Designing a nanobody against GvpO

How does a binder grip a surface that mixes greasy side chains, charged groups and the backbone of a β-strand? Burying hydrocarbon pays, but polar groups stripped of water need new partners. That is the problem at this site on GvpO, a gas vesicle synthesis protein from Eubacteriales. All structures and binding effects here come from computation, not experiment.

Target sequence: MNIIEVVSTVEKFFSDVLKRPGVIVGILRDQDLWKVQIEVAEEVEYMRKRAQDDLLAMYEVTVNNDLEILAFERKYLRERDSTDIGKT

Starting nanobody: QVQLVESGGGLVQPGGSLRLSCAASGFTDDINTMAWFRQAPGKEREGVSWLFIDFDATTYVDSVKDRFTISRHNANNTVYLQMNMLKPEDTAIYYCAALESETPSFLKEDYNYWGQGTQVTVSS

Modelled complex:
Amino acid sequence: MNIIEVVSTVEKFFSDVLKRPGVIVGILRDQDLWKVQIEVAEEVEYMRKRAQDDLLAMYEVTVNNDLEILAFERKYLRERDSTDIGKT
Amino acid sequence: QVQLVESGGGLVQPGGSLRLSCAASGFTDDINTMAWFRQAPGKEREGVSWLFIDFDATTYVDSVKDRFTISRHNANNTVYLQMNMLKPEDTAIYYCAALESETPSFLKEDYNYWGQGTQVTVSS
């Protein structure tokens, strides 16, 4: 019904609560739940130890029909590639 | 074995304040979320506040936002819930909970460890 509200909910959570603004890269409907995929620059101890500034983490965020976030799971890390350059 | 012990509950008048403490022991490096839940008489246990350790971030259910503050003191493994401007609607048993997982969650069913609860009563 309201994909725009789901996207906004996830974007605001990452920007305002987690302080990690990201880019939505996918949205799936799974039964009564939304699975929202968001990529963020990962600023955790793991990346600092590796001296890498260009890793992206993708999170899959589970959202219900009431726009409540239920969980968020890091699904992968990837290196930023040439197609990402214009997206900052 | 992770153990959680709550304290600091009690009887307080509307508008008053309480600070709940959750003393935690037996933690491994894998705890990534600490949370407070509450259960009012005749109702289901509901979330109140969450602390996402890896993100150094906190969030709250709307009904307590700007009145409650969750915090953590690493030196003594204690999580606090500062409750200000208390209302009769805040009356409940308050539970500390911990999630030993790399996947943060808001769902009570995902939490591994629970304290015994501490009663908070707000009444004139």

Numbering is sequential along each chain, not by an antibody scheme. The nanobody's CDR2 faces target helix residues Phe13, Val17 and Leu18, plus Arg20, Tyr59 and Phe72. Its CDR3 follows the target from Ile69 to Glu73. Each variant alters the current lead, initially the starting nanobody.

Variant 1. In p.Thr58Ala and p.Phe106Val, the CDR2 threonine grazes target Val17, while the CDR3 phenylalanine lies against target Phe13, Ile69 and Leu70. Predicted affinity rises, and both substitutions are carried forward. Ala58 still grazes Val17. Val106 gives up Phe13 and Ile69 but retains side-chain contact and a backbone hydrogen bond with Leu70. Valine's preference for extended backbones may help, though either change could be responsible.

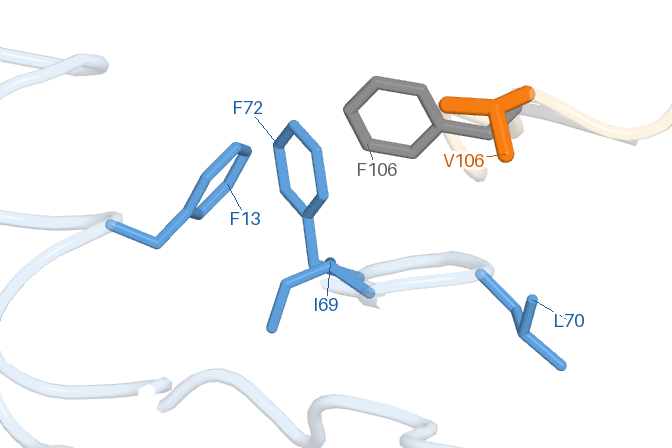
p.Phe106Val beside target Phe13, Ile69, Leu70 and Phe72, with the old side chain gray, the new one orange and target residues blue. Throughout, dashed lines are the polar contacts of just the one model drawn; the discussion ignores those that don't recur across predictions.

Variant 2. Next come p.Thr103Asp and p.Pro104Leu in CDR3. The threonine rests on target Glu73, and the proline contacts target Phe72 and hydrogen-bonds to its backbone. Predicted affinity falls sharply, and the complex cannot be modelled reliably. Aspartate may repel Glu73, and leucine lacks proline's rigidity.

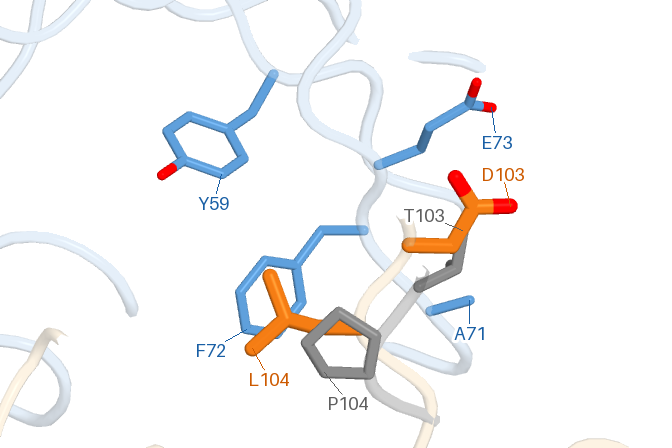
p.Pro104Leu and p.Thr103Asp near target Tyr59, Ala71, Phe72 and Glu73.

Variant 3. The pair p.Thr59Ile and p.Thr103Asn replaces a CDR2 threonine that brushes target Val17 and the one against target Glu73. It underperforms in silico. Ile59 meets Val17 more fully and Asn103 stays on Glu73, so the contacts do not explain the loss.

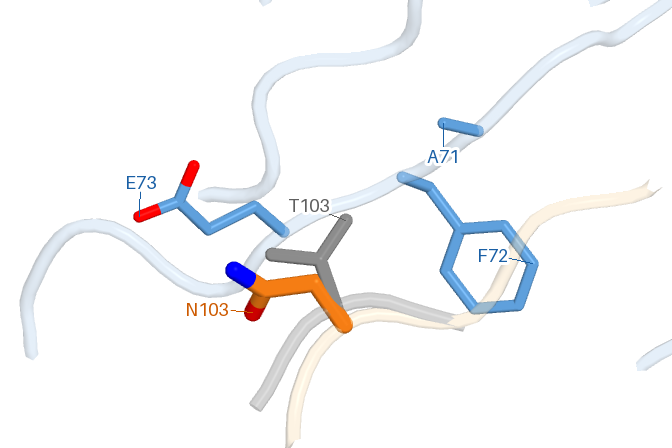
p.Thr103Asn beside target Ala71, Phe72 and Glu73.

Variant 4. This combines p.Asp54Lys, p.Phe55Asn and p.Thr103Arg. In CDR2, Asp54 skims target Arg20 and Phe55 nestles among target Leu18, Arg20, Tyr59 and Phe72, while CDR3's Thr103 meets target Glu73. The set is strongly disfavored by the calculation, with no dependable binding mode. A small amide is probably a poor replacement for a ring in that largely hydrophobic cluster.

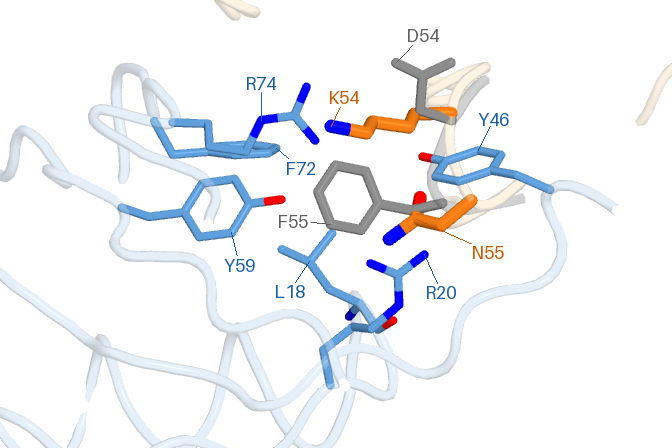
p.Phe55Asn and p.Asp54Lys, laid onto the earlier pose, near target Leu18, Arg20, Tyr59 and Phe72.

Variant 5. With p.Phe55Leu and p.Thr103Asn, the same ring and the neighbor of target Glu73 change again. Predicted affinity is much lower, and the placement is uncertain. Hydrophobicity alone may not suffice at 55, although Asn103 also appears in the weaker variant 3.

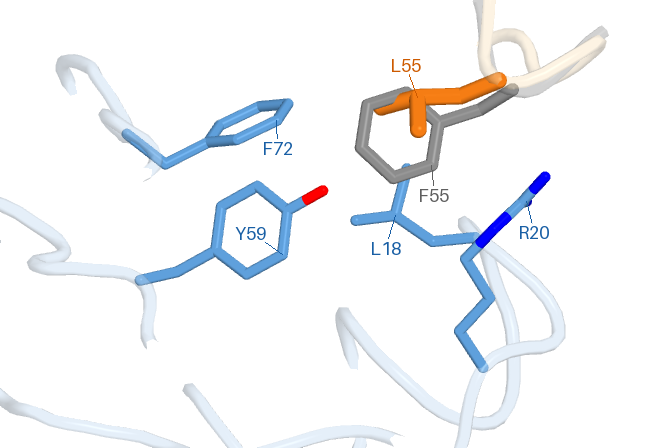
p.Phe55Leu among target Leu18, Arg20, Tyr59 and Phe72.

Variant 6. Here p.Phe52Met joins p.Phe55Leu, replacing the CDR2 ring against target Phe13 and Phe72 along with the one in the Leu18 cluster. This is predicted to weaken binding greatly, and no trustworthy complex emerges. Flexible chains may cover the target's aromatic patch less well than flat rings.

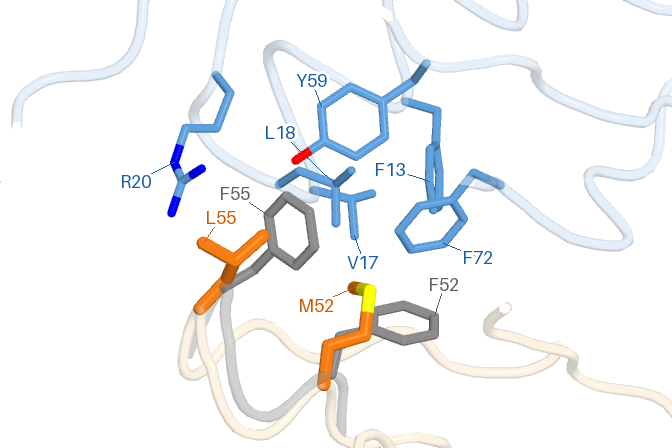
p.Phe55Leu and p.Phe52Met, laid onto the earlier pose, near target Phe13, Leu18, Tyr59 and Phe72.

Variant 7. The substitutions p.Phe52Arg and p.Pro104Lys alter two residues that touch target Phe72. Predicted affinity falls steeply, leaving the binding mode unresolved. Burying charges against a nonpolar surface is a likely cost.

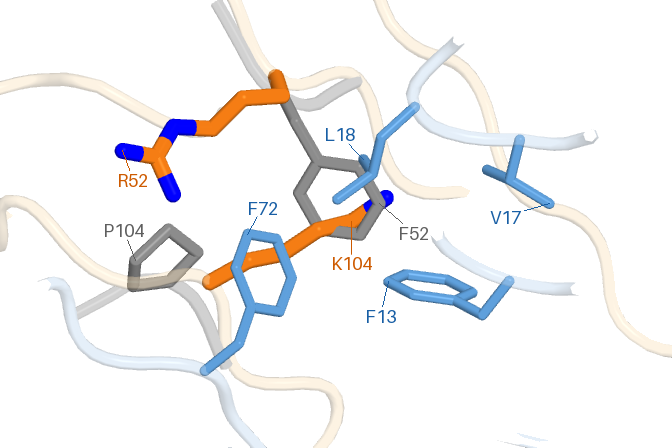
p.Pro104Lys and p.Phe52Arg, laid onto the earlier pose, near target Phe13, Val17, Leu18 and Phe72.

Variant 8. Consecutive CDR3 residues change in p.Thr103Val, p.Pro104Tyr and p.Ser105Val. The originals contact target Glu73, Phe72 and, through a hydrogen bond, the Leu70 backbone, respectively. The variant outperforms the current lead in silico and replaces it. Val103 stays on Glu73, and Tyr104 keeps both the Phe72 contact and the backbone bond. Val105 loses serine's bond and only skims Leu70 and Ala71, while binder Glu102 comes close to the like-charged Glu73. Strand-friendly residues and a ring beside Phe72 may outweigh those costs.

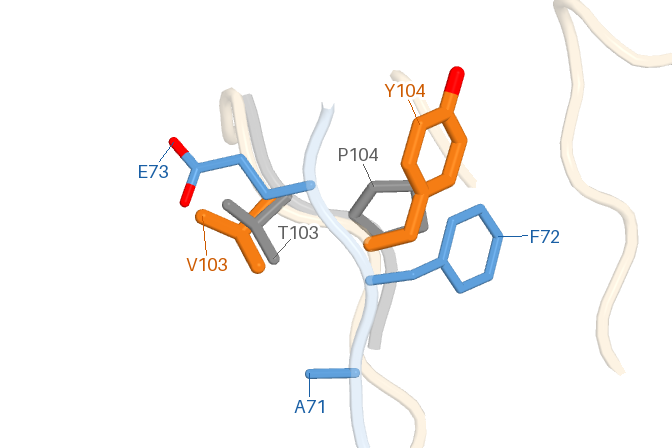
p.Pro104Tyr and p.Thr103Val beside target Ala71, Phe72 and Glu73.

Variant 9. Now p.Phe55Leu, in the cluster around target Leu18 and Tyr59, accompanies p.Val103Gly, opposite target Glu73. Predicted affinity is far lower. Leu55 keeps Leu18, Arg20 and Phe72 and gains a backbone hydrogen bond to Arg20, but misses Tyr59. Gly103 makes only glancing contact with Phe72 and Glu73. Thinner packing at both spots is a plausible cause.

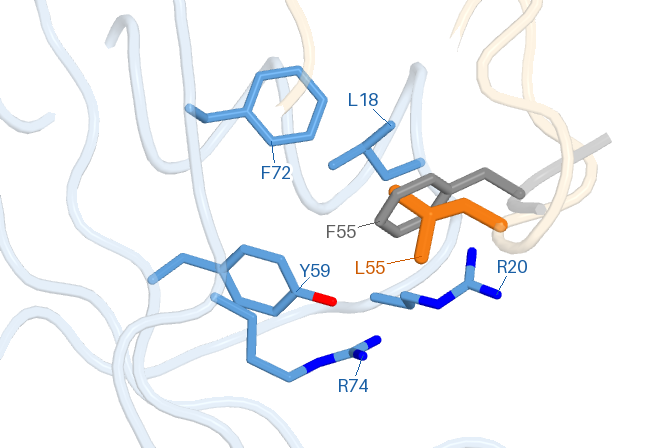
p.Phe55Leu near target Leu18, Arg20, Tyr59, Phe72 and Arg74.

Variant 10. Together, p.Phe55Pro, p.Val103Arg and p.Tyr104Gly change the ring beside target Tyr59 and the residues on target Glu73 and Phe72. The calculation heavily disfavors them. Pro55 and Arg103 keep their predecessors' neighbors, but Gly104 retains only the backbone bond. Binder Phe52 loses target Phe13, and binder Val106 leaves target Leu70. Binder Asp54 gains a hydrogen bond to target Tyr59 and a salt bridge to Arg74, and binder Thr59 settles on target Val17, apparently without making up the loss.

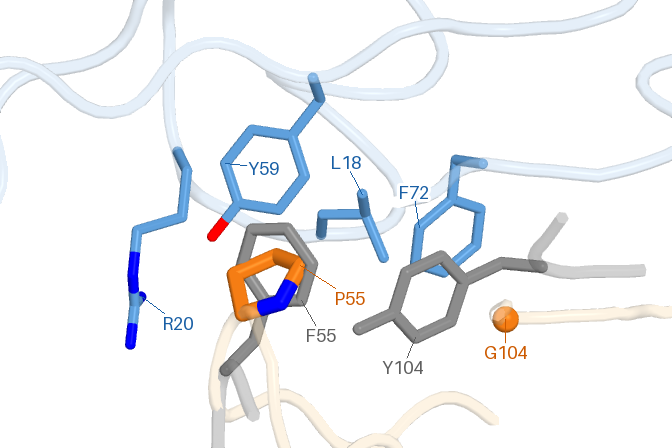
p.Phe55Pro and p.Tyr104Gly near target Leu18, Arg20, Tyr59 and Phe72, with the old binder laid onto the new pose.

Variant 11. This one carries p.Phe52Leu, p.Ala57Pro and p.Val103Leu. Phe52 now touches target Phe13, Leu18 and Phe72, Ala57 touches target Leu18, and Val103 touches target Glu73. Predicted affinity drops a long way, with no reliable model of the complex. Proline may distort CDR2, and losing the ring could add to that.

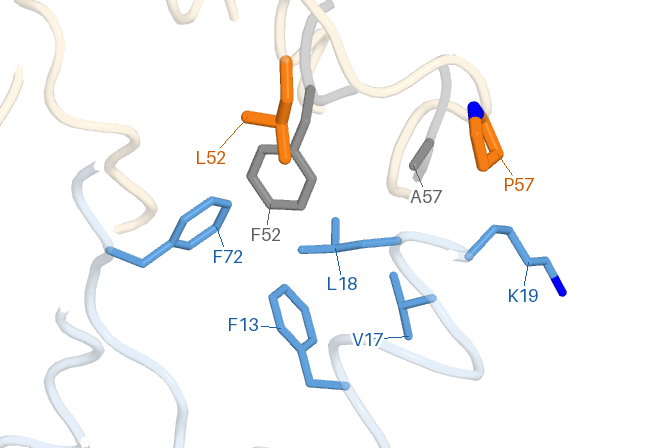
p.Phe52Leu and p.Ala57Pro near target Phe13, Val17, Leu18 and Phe72.

Variant 12. In p.Val103Arg and p.Tyr104Val, the residues against target Glu73 and Phe72 are exchanged. The pair underperforms by a wide margin in silico. Both contacts and the backbone bond persist, and binder Glu102 even trades its proximity to Glu73 for a salt bridge with target Arg74. Arg103 forms no salt bridge with Glu73. The contacts explain little, though valine may cover Phe72 less well than tyrosine.

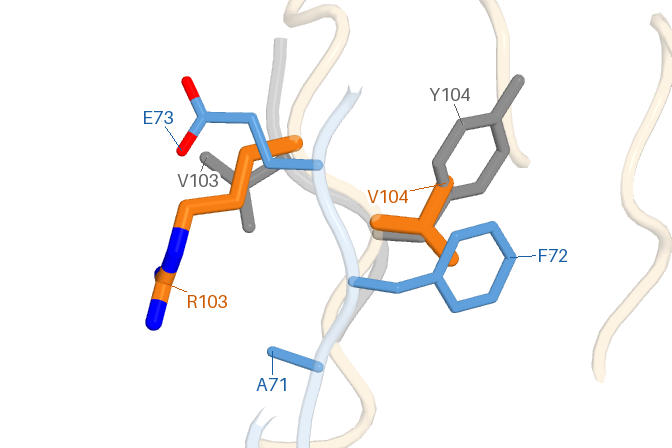
p.Tyr104Val and p.Val103Arg beside target Ala71, Phe72 and Glu73.

Variant 13. Here p.Asn32Ser alters a CDR1 residue with no consistent target contact, and p.Val105Ser alters one that skims target Leu70 and Ala71. Predicted affinity is higher, making this the current lead. Ser32 also lacks a steady contact, whereas Ser105 restores the hydrogen bond to the Leu70 backbone. That bond is the likelier explanation, though neither change is tested alone.

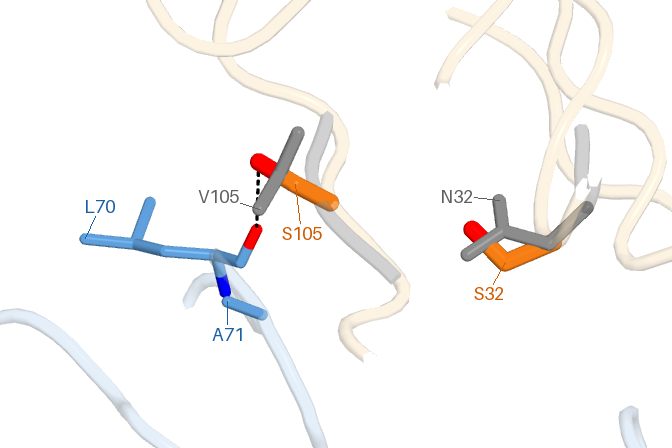
p.Val105Ser and p.Asn32Ser, shown with target Leu70 and Ala71.

Variant 14. The set p.Phe52Met, p.Val106Leu and p.Leu107Ile changes the ring beside target Phe13, Leu18 and Phe72, plus two CDR3 residues on target Leu70. Predicted affinity is essentially unchanged, so the current lead stays. Met52 loses Phe13, which binder Thr59 picks up. Leu106 shifts its side-chain contact to Ile69 but keeps the backbone bond, and Ile107 stays on Leu70. Methionine's tolerance here points toward p.Phe55Leu as the main problem in variant 6, although the backgrounds differ.

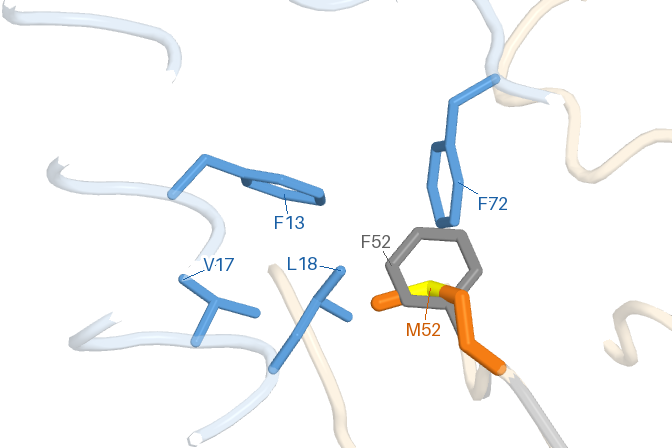
p.Phe52Met near target Phe13, Val17, Leu18 and Phe72.

Variant 15. With p.Asp54Lys and p.Val103Leu, the residues skimming target Arg20 and resting on target Glu73 change. The variant performs about equally in silico and is not adopted. Lys54 forms a salt bridge with target Glu42 and a hydrogen bond with Tyr59, but sits near the positive Arg74, and binder Phe52 loses target Leu18. Leu103 stays on Glu73. Gains and costs may cancel.

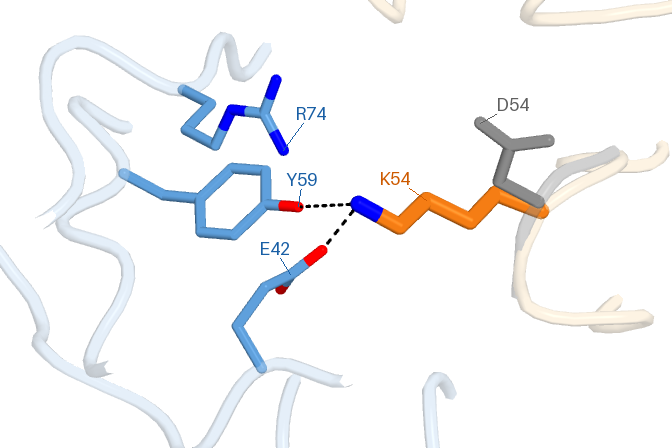
p.Asp54Lys near target Glu42, Tyr59 and Arg74.

Variant 16. The substitutions p.Val103Asn and p.Tyr104Leu again replace the partners of target Glu73 and Phe72. They are predicted to weaken binding substantially. Both contacts and the backbone bond survive, so the cause is unclear. A more polar residue at 103 or the missing ring at 104 could be responsible.

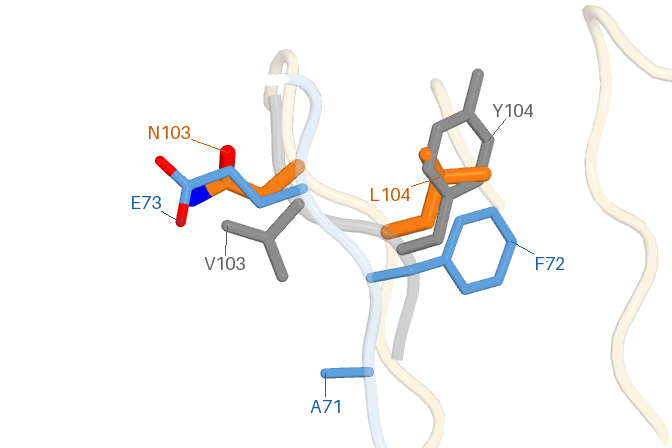
p.Tyr104Leu and p.Val103Asn beside target Ala71, Phe72 and Glu73.

The best design overall is variant 13, with a confidently modelled interface and far higher predicted affinity than the starting nanobody. It carries p.Asn32Ser, p.Thr58Ala, p.Thr103Val, p.Pro104Tyr and p.Phe106Val.

Final sequence: QVQLVESGGGLVQPGGSLRLSCAASGFTDDISTMAWFRQAPGKEREGVSWLFIDFDAATYVDSVKDRFTISRHNANNTVYLQMNMLKPEDTAIYYCAALESEVYSVLKEDYNYWGQGTQVTVSS

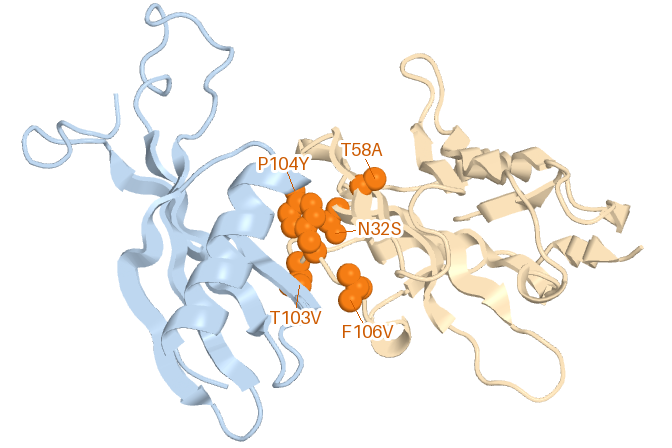
The final complex, with the target pale blue, the binder pale orange and side chains that differ from the start as orange spheres.

For this target, the predictions favor hydrophobic cover from CDR2 and backbone pairing from CDR3. Keep binder Phe55 among target Leu18, Arg20, Tyr59 and Phe72, since every variant replacing it fares far worse, albeit always alongside other changes. Binder position 52 suits phenylalanine, with methionine tolerated in one setting, and Ala57 supplies a small contact with target Leu18.

Along the target strand, the calculations favor valine or leucine at binder position 103, tyrosine at 104 against target Phe72, serine at 105 bonding to the target Leu70 backbone, and aliphatic residues at 106 and 107. Preserve the backbone bonds from 104 and 106. Combinations with charge at 52, 103 or 104, asparagine or glycine at 103, or proline at 57 are all disfavored, and no variant that gains a salt bridge improves predicted affinity.